Changes to a minibinder against a bacterial tRNA-binding protein

The starting design was a helical minibinder of 72 residues, modelled against a patch of loops and strands on a bacterial tRNA-binding protein. All structures and effects on binding described here came from prediction, and none from the bench.

Target sequence: MDQTQPPDPIAIDDFLKLDVRVGTIVEAAPIPQARRPAYRLVIDLGPALGLKKSSAQVTVRYTPETLVGRQVLCVVNLPPRQVGPVRSEVLTLGVPDGDGAVVLIAPERAVPNGGRLY

Starting binder sequence: QRKFKSSAELFERVVDEFELSDKATKEFGKEFKKAVKKYGASSEDGQLKALREAAEKLGWDADEDILRRVLQ

Co-folded model of the target and the binder:
């Protein structure tokens, strides 16, 4: 998105093309081979999707210990990306804080893994 | 879709596509150079085999669809 111009409107069906699911982080570890500091996350996305891997640049506000057990939102229908040795299967969502560091997006309360954003 | 004219050009694409640190660039580069000697870099097939072997030698979780996208 160009910061100097608003984007054209989209339809609700365009929004629904993204498949965004709730998952719980069950594993987190640094990726020393990544150009930018990142964690390899293993995320439980519920019984239908199972465990998925994600490379996430969330090293400023989080540690592996604070990440495990946390629910997050992930886009699950993008092509996978390679980050060093890690095949990143889902995109873990975040927004920048006032310093530009990534803060994760999560449900307000605990919910079942695999729930779809609508 | 895009064919690389040299192993150096392909390697630069790999470093960017796999988001490699300087250390990982050196490690992958060593294995990629060996694989290029084995399979050649003049054809897409040789380039794909070289990428696959370098990733496998390092134990990296890259599969066929990711390797092919590097070559596009």

The end of the binder's first helix and the loop after it lay along the target's Q33 to R35 loop. Target R35 hydrogen-bonded to the backbone of binder V15, E19 and L20 and formed a salt bridge with D16, while binder S21 and A24 met target Q33.

The other half of the site ran from target P80 to R87. Binder F18 rested against target Q82, E19 paired with target R81, and W60 covered target G84 and P85. Binder D61 and D63 formed salt bridges with target K53 and R87, respectively. From the fourth helix, I66 touched target Q82 and R87, and R69 bonded to the backbone of target P80. Each variant was made from the best design so far, which I call the parent.

Model output for A24L+W60Y showed essentially unaltered binding. The leucine, in the second helix, still touched target Q33, and the tyrosine covered target G84 and P85 as the tryptophan had. Some bonds to target Q33 and R35 disappeared, while binder K23 reached Q33 and D61 gained a salt bridge to target R87. Gains and losses may have cancelled, and the starting design remained the parent.

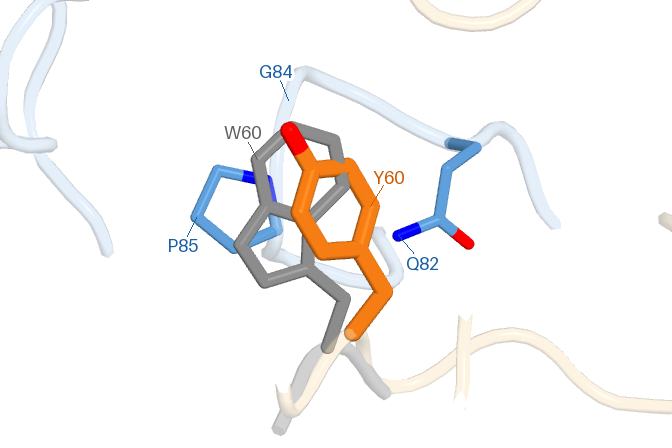
W60Y beside target Q82, G84 and P85, with the old side chain in gray, the new one in orange and target residues in blue. These views use one predicted model apiece and draw its polar contacts as dashes; some don't hold up in repeat predictions, and the text doesn't count them.

In our computational screen, I66H was predicted to weaken binding. The histidine stayed against target R87, reached P80, and exchanged packing against Q82 for a hydrogen bond. That bond apparently did not repay the replacement of a branched hydrocarbon with a polar ring.

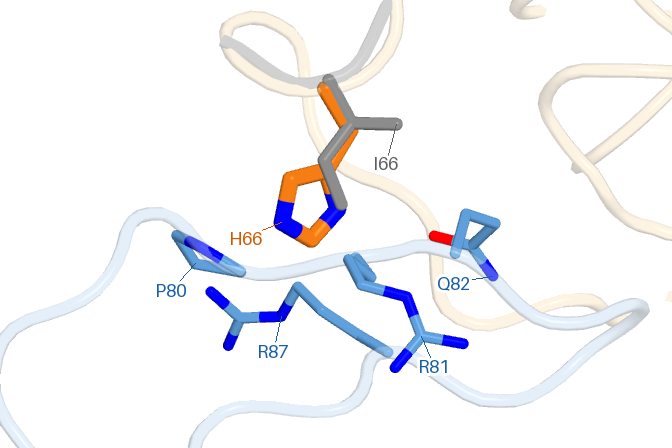
I66H with target P80, R81, Q82 and R87.

Under S21N+D65E, the predicted affinity moved upward. The asparagine kept the main-chain bond to target Q33, and its longer side chain bonded to the backbone of target P32 and touched A34. Binder D65 had made no steady contact, whereas the glutamate lay against target P80. Binder I66 also reached that proline, and D61 paired with target R87. Either change could have been responsible, and both were carried forward.

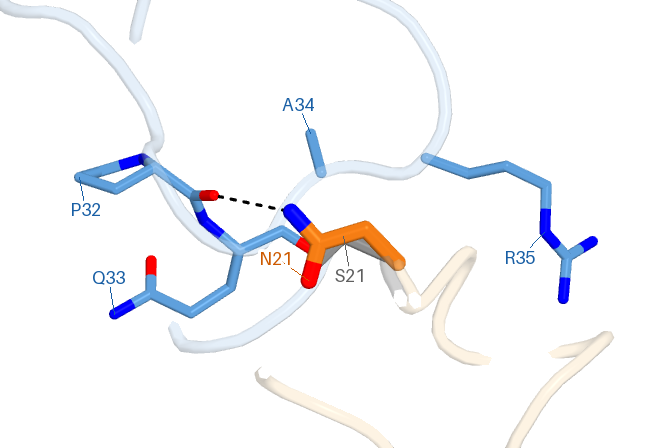
S21N with target P32, Q33, A34 and R35.

For E17Q, the model indicated improved binding. This first-helix position only grazed target Q82 before and after, and binder D16 lost its salt bridge to target R35, so the contacts do not explain the gain. The change joined the parent.

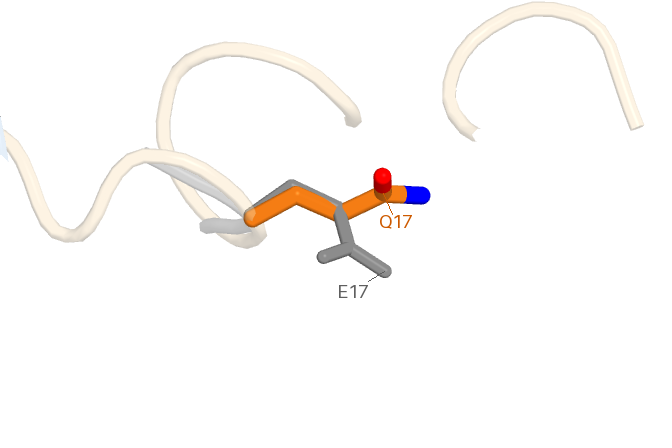
E17Q, with no target residue near enough to be drawn.

D16G was predicted to weaken binding greatly. The aspartate by now made only glancing contact with target R35, as did the glycine, but the backbone bonds from binder V15 and L20 to that arginine were lost, and E65 left target P80. Glycine favors helices poorly, so it may have loosened the turn that presented those backbone groups.

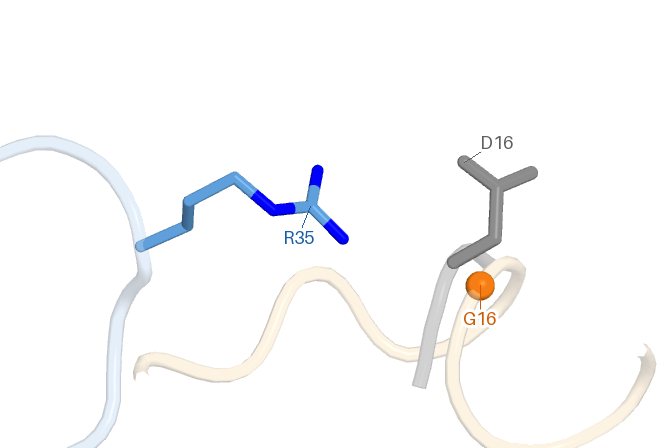
D16G beside target R35.

With A24N+D61E, the computed affinity fell steeply. The asparagine touched target Q33 as the alanine had. In the loop before the fourth helix, the longer E61 kept the salt bridge to target K53 but traded the one to R87 for R40 and lost its backbone bond to Q82. Binder N21 also slipped off target A34. The shorter acid may fit better here, though the two changes were not separated.

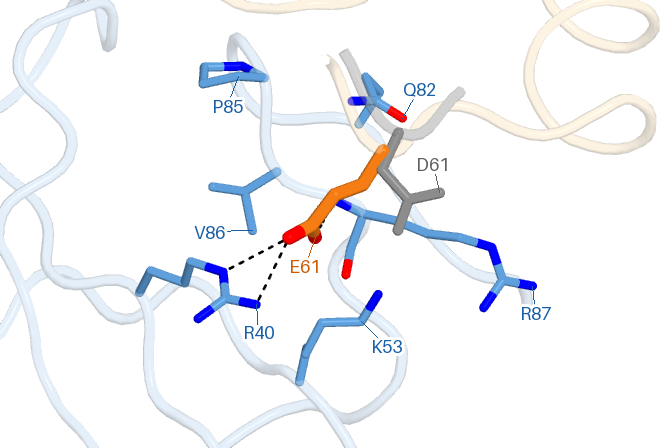
D61E among target R40, K53, Q82, P85 and R87.

Model output for E19D suggested little difference in binding. The glutamate had reached across to target R81 and V83, while the shorter aspartate formed salt bridges with target R35 and R36. Binder V15 and L20 lost their backbone bonds to R35. This looked like an even trade between basic partners, and the parent kept E19.

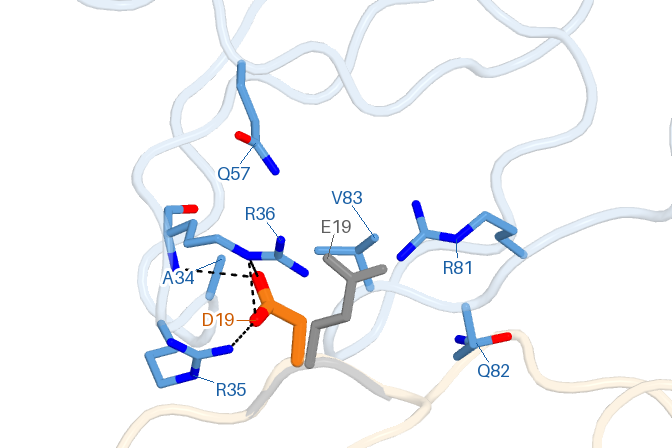
E19D with target R35, R36, R81 and V83 and their neighbors.

Our screen predicted weaker binding for I66S. In the parent, the isoleucine lay across target P80, R81 and Q82, which the small serine scarcely reached. Binder E65 lost target P80 too. A new backbone bond from binder D63 to target Q82 seemingly could not replace the missing nonpolar surface.

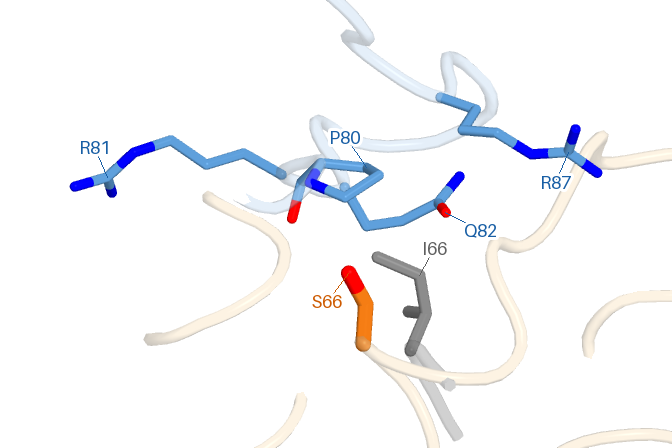
I66S with target P80, R81, Q82 and R87.

Under F18M+I66F, the modelled affinity moved downward. Methionine preserved the contact with target Q82 and the main-chain bond to G84. The phenylalanine at 66 touched only target Q82, giving up P80 and R81, and binder E65 again left P80. I would suspect the fit of the rigid ring, but a cost from the methionine cannot be excluded.

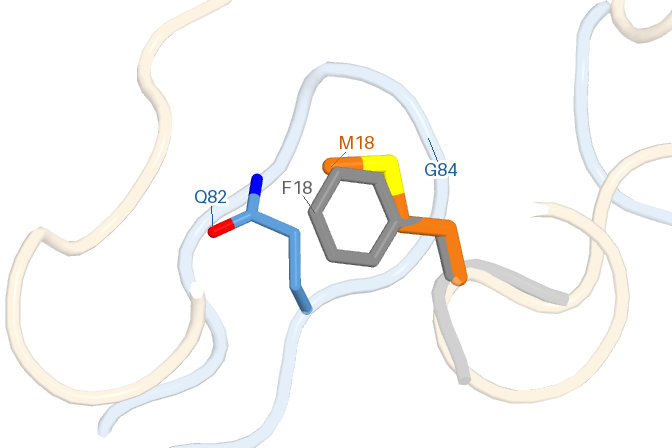
F18M beside target Q82 and G84.

The model returned improved binding for F18W. Like the phenylalanine, the tryptophan at the end of the first helix lay against target Q82 and bonded through its backbone to G84. With no new partner to explain the gain, one possibility is that the broader ring covered the same patch more fully. W18 was carried forward.

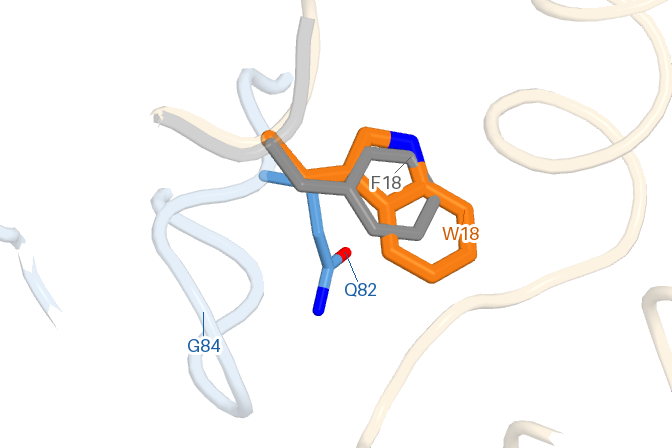
F18W beside target Q82 and G84.

In the screen, A24Y was predicted to weaken binding severely. The tyrosine still touched target Q33, and the only contact lost was between binder D61 and target R87, across the site. The contacts say little about so large a drop, although a bulky ring in place of a methyl group could have disturbed how the binder sat.

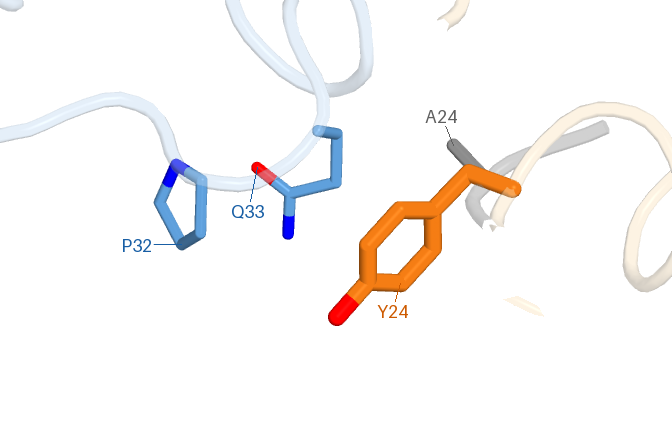
A24Y beside target P32 and Q33.

Under E19D, now on the parent carrying W18, the predicted affinity hardly moved. The aspartate again left target R81 and V83 for R35 and R36. This time binder L20 kept its bond to target R35, though V15 did not. Either acid seemed able to find an arginine here, and E19 stayed.

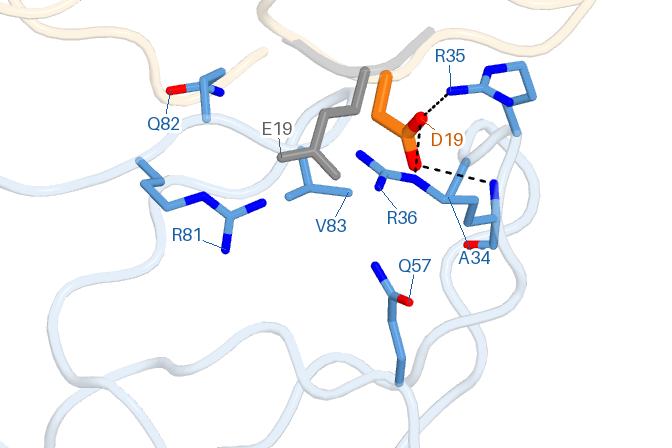
E19D among target residues including R35, R36, R81 and V83.

Model output for W60L+R69M showed badly impaired binding. The leucine still met target G84 and P85, but neighboring binder D61 lost its salt bridge to target K53, its main-chain bond to P85 and its packing against R87. The methionine touched target P80 without the arginine's hydrogen bond. A new salt bridge from binder E65 to target R87 did not compensate. A large ring at 60 may brace the loop, though the loss at 69 could also have mattered.

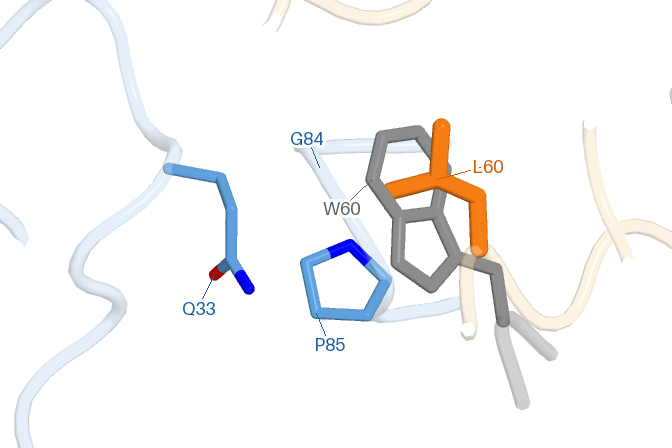
W60L with target Q33, G84 and P85.

A24Q+R69M was predicted to weaken binding by a wide margin. The glutamine exchanged the alanine's contact with target Q33 for a bond to the backbone of P32, while binder N21 lost its own bond there and turned to Q33. Binder E19 lost its hold on target R35 and V83, and M69 again touched target P80 without bonding to it. Competition for the target's backbone is plausible, but its cost cannot be separated from that of removing the arginine.

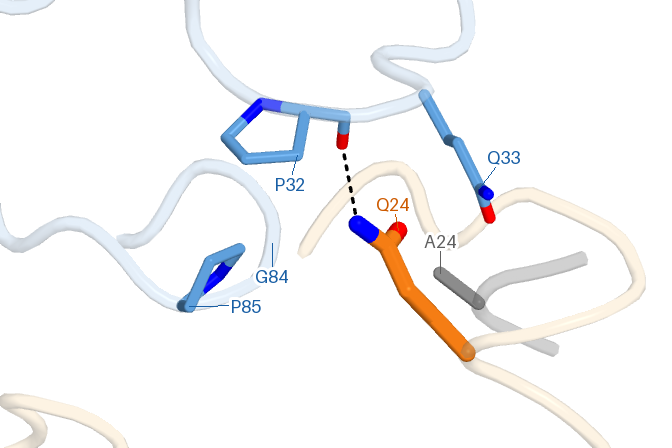
A24Q with target P32, Q33, G84 and P85.

With W18M+I66W, the expected affinity dropped sharply. The methionine remained against target Q82 and G84, while the tryptophan at 66 touched target R81 and Q82 but missed P80. Binder E65 also left that proline, and D61 no longer lay against target R87. Removing a favorable ring at 18 and adding bulk at 66 may both have contributed.

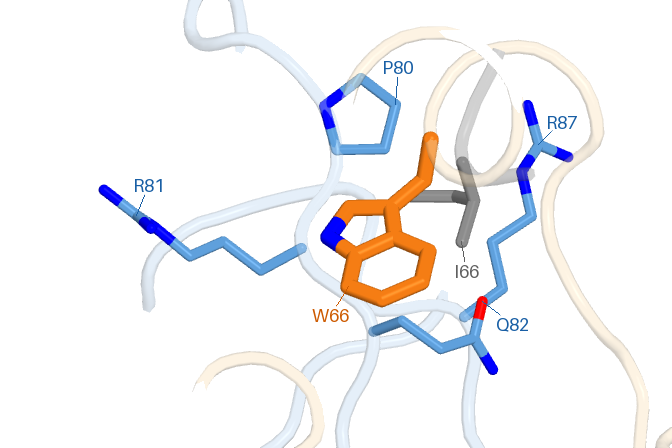
I66W with target P80, R81, Q82 and R87.

For D16L+L20K, the model indicated much poorer binding. In the parent, D16 sat at the fringe of target R35 and the L20 backbone bonded to it. The variant could not be placed reliably, so its contacts cannot be read. Removing an acid and adding a lysine near a basic surface would be expected to hurt, but that is only an inference.

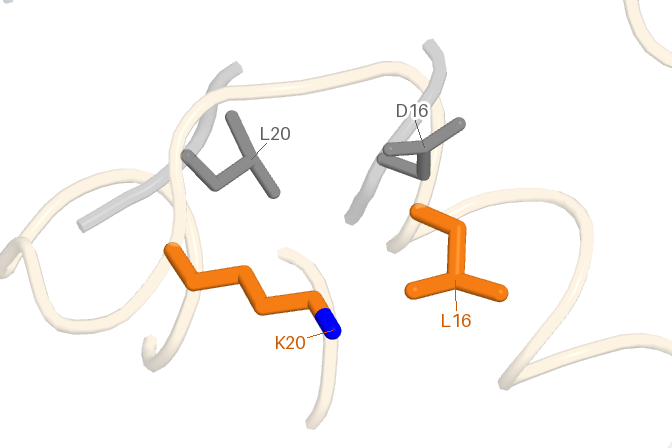
D16L+L20K, with the old binder laid onto the new pose and no target residue close enough to be drawn.

Our screen predicted far weaker binding for W18K+W60T. The tryptophans had between them covered target Q82, G84 and P85, and without them the model found no trustworthy arrangement of the complex. Losing so much aromatic surface is a likely reason, perhaps compounded by a positive charge near the target's arginines.

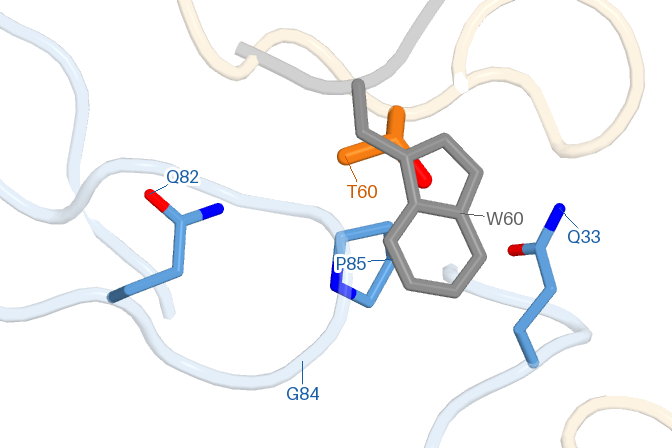
W60T with target Q33, Q82, G84 and P85.

Under D63E+I66L, the computed affinity declined. The glutamate, in the loop, kept both the packing and the salt bridge with target R87. The leucine held target R81 and Q82 but shifted from P80 to R87. Both changes were conservative, which suggests that shape mattered at one or both positions.

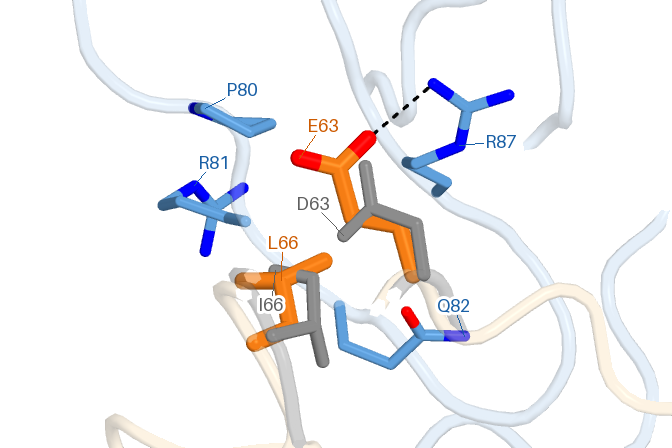
D63E+I66L with target P80, R81, Q82 and R87.

Model output for N21M showed impaired binding. The methionine retained the main-chain bond to target Q33 and the packing against Q33 and A34, but could not donate the asparagine's hydrogen bond to the backbone of P32. As no other contact changed, that bond is the likeliest explanation.

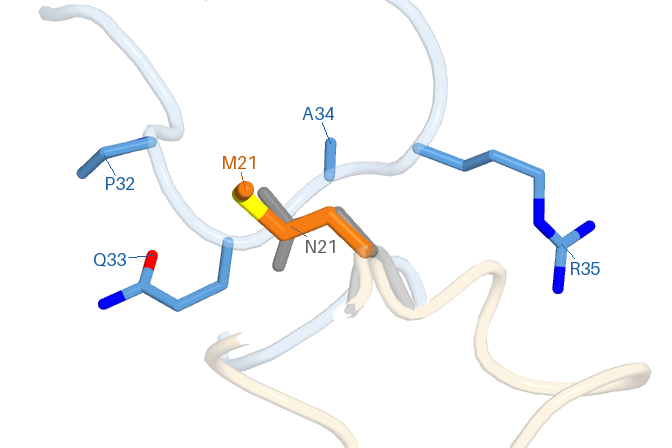
N21M with target P32, Q33, A34 and R35.

The best design overall carried E17Q+F18W+S21N+D65E. It was predicted to bind far better than the start, and its interface was modelled with confidence.

Final binder sequence: QRKFKSSAELFERVVDQWELNDKATKEFGKEFKKAVKKYGASSEDGQLKALREAAEKLGWDADEEILRRVLQ

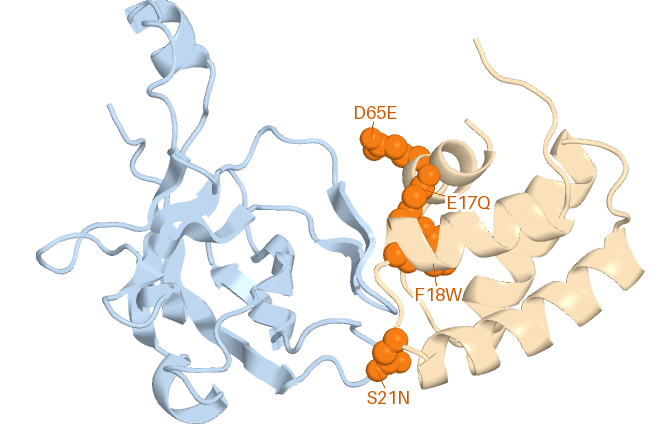
The whole final complex, with the target in pale blue, the binder in pale orange and the side chains that differ from the start as orange spheres.

Taken together, the predictions favored a binder that met this target's exposed backbone with hydrogen bonds, its Q82 to P85 stretch with aromatic rings, and its basic residues with acids. Along the target's P32 to R35 loop, that meant asparagine at binder position 21, a small alanine at 24, and an undisturbed backbone from 15 to 20. Leucine at 24 was tolerated in one paired variant, and glutamine outperformed glutamate at 17 for no visible reason. Across the site, the model preferred tryptophan at binder position 18, an aromatic ring at 60 and isoleucine at 66. Either acid served at 19, and the best design held D61 and D63 against target K53 and R87, with E65 and R69 against target P80.

The predictions argued most directly against glycine at binder position 16, methionine at 21, tyrosine at 24, and histidine or serine at 66. On the less certain evidence of paired changes, they also disfavored removing the rings at 18 and 60, lengthening the acids at 61 and 63, putting a large ring at 66, giving up the hydrogen bond from R69, and bringing extra positive charge to this already basic surface.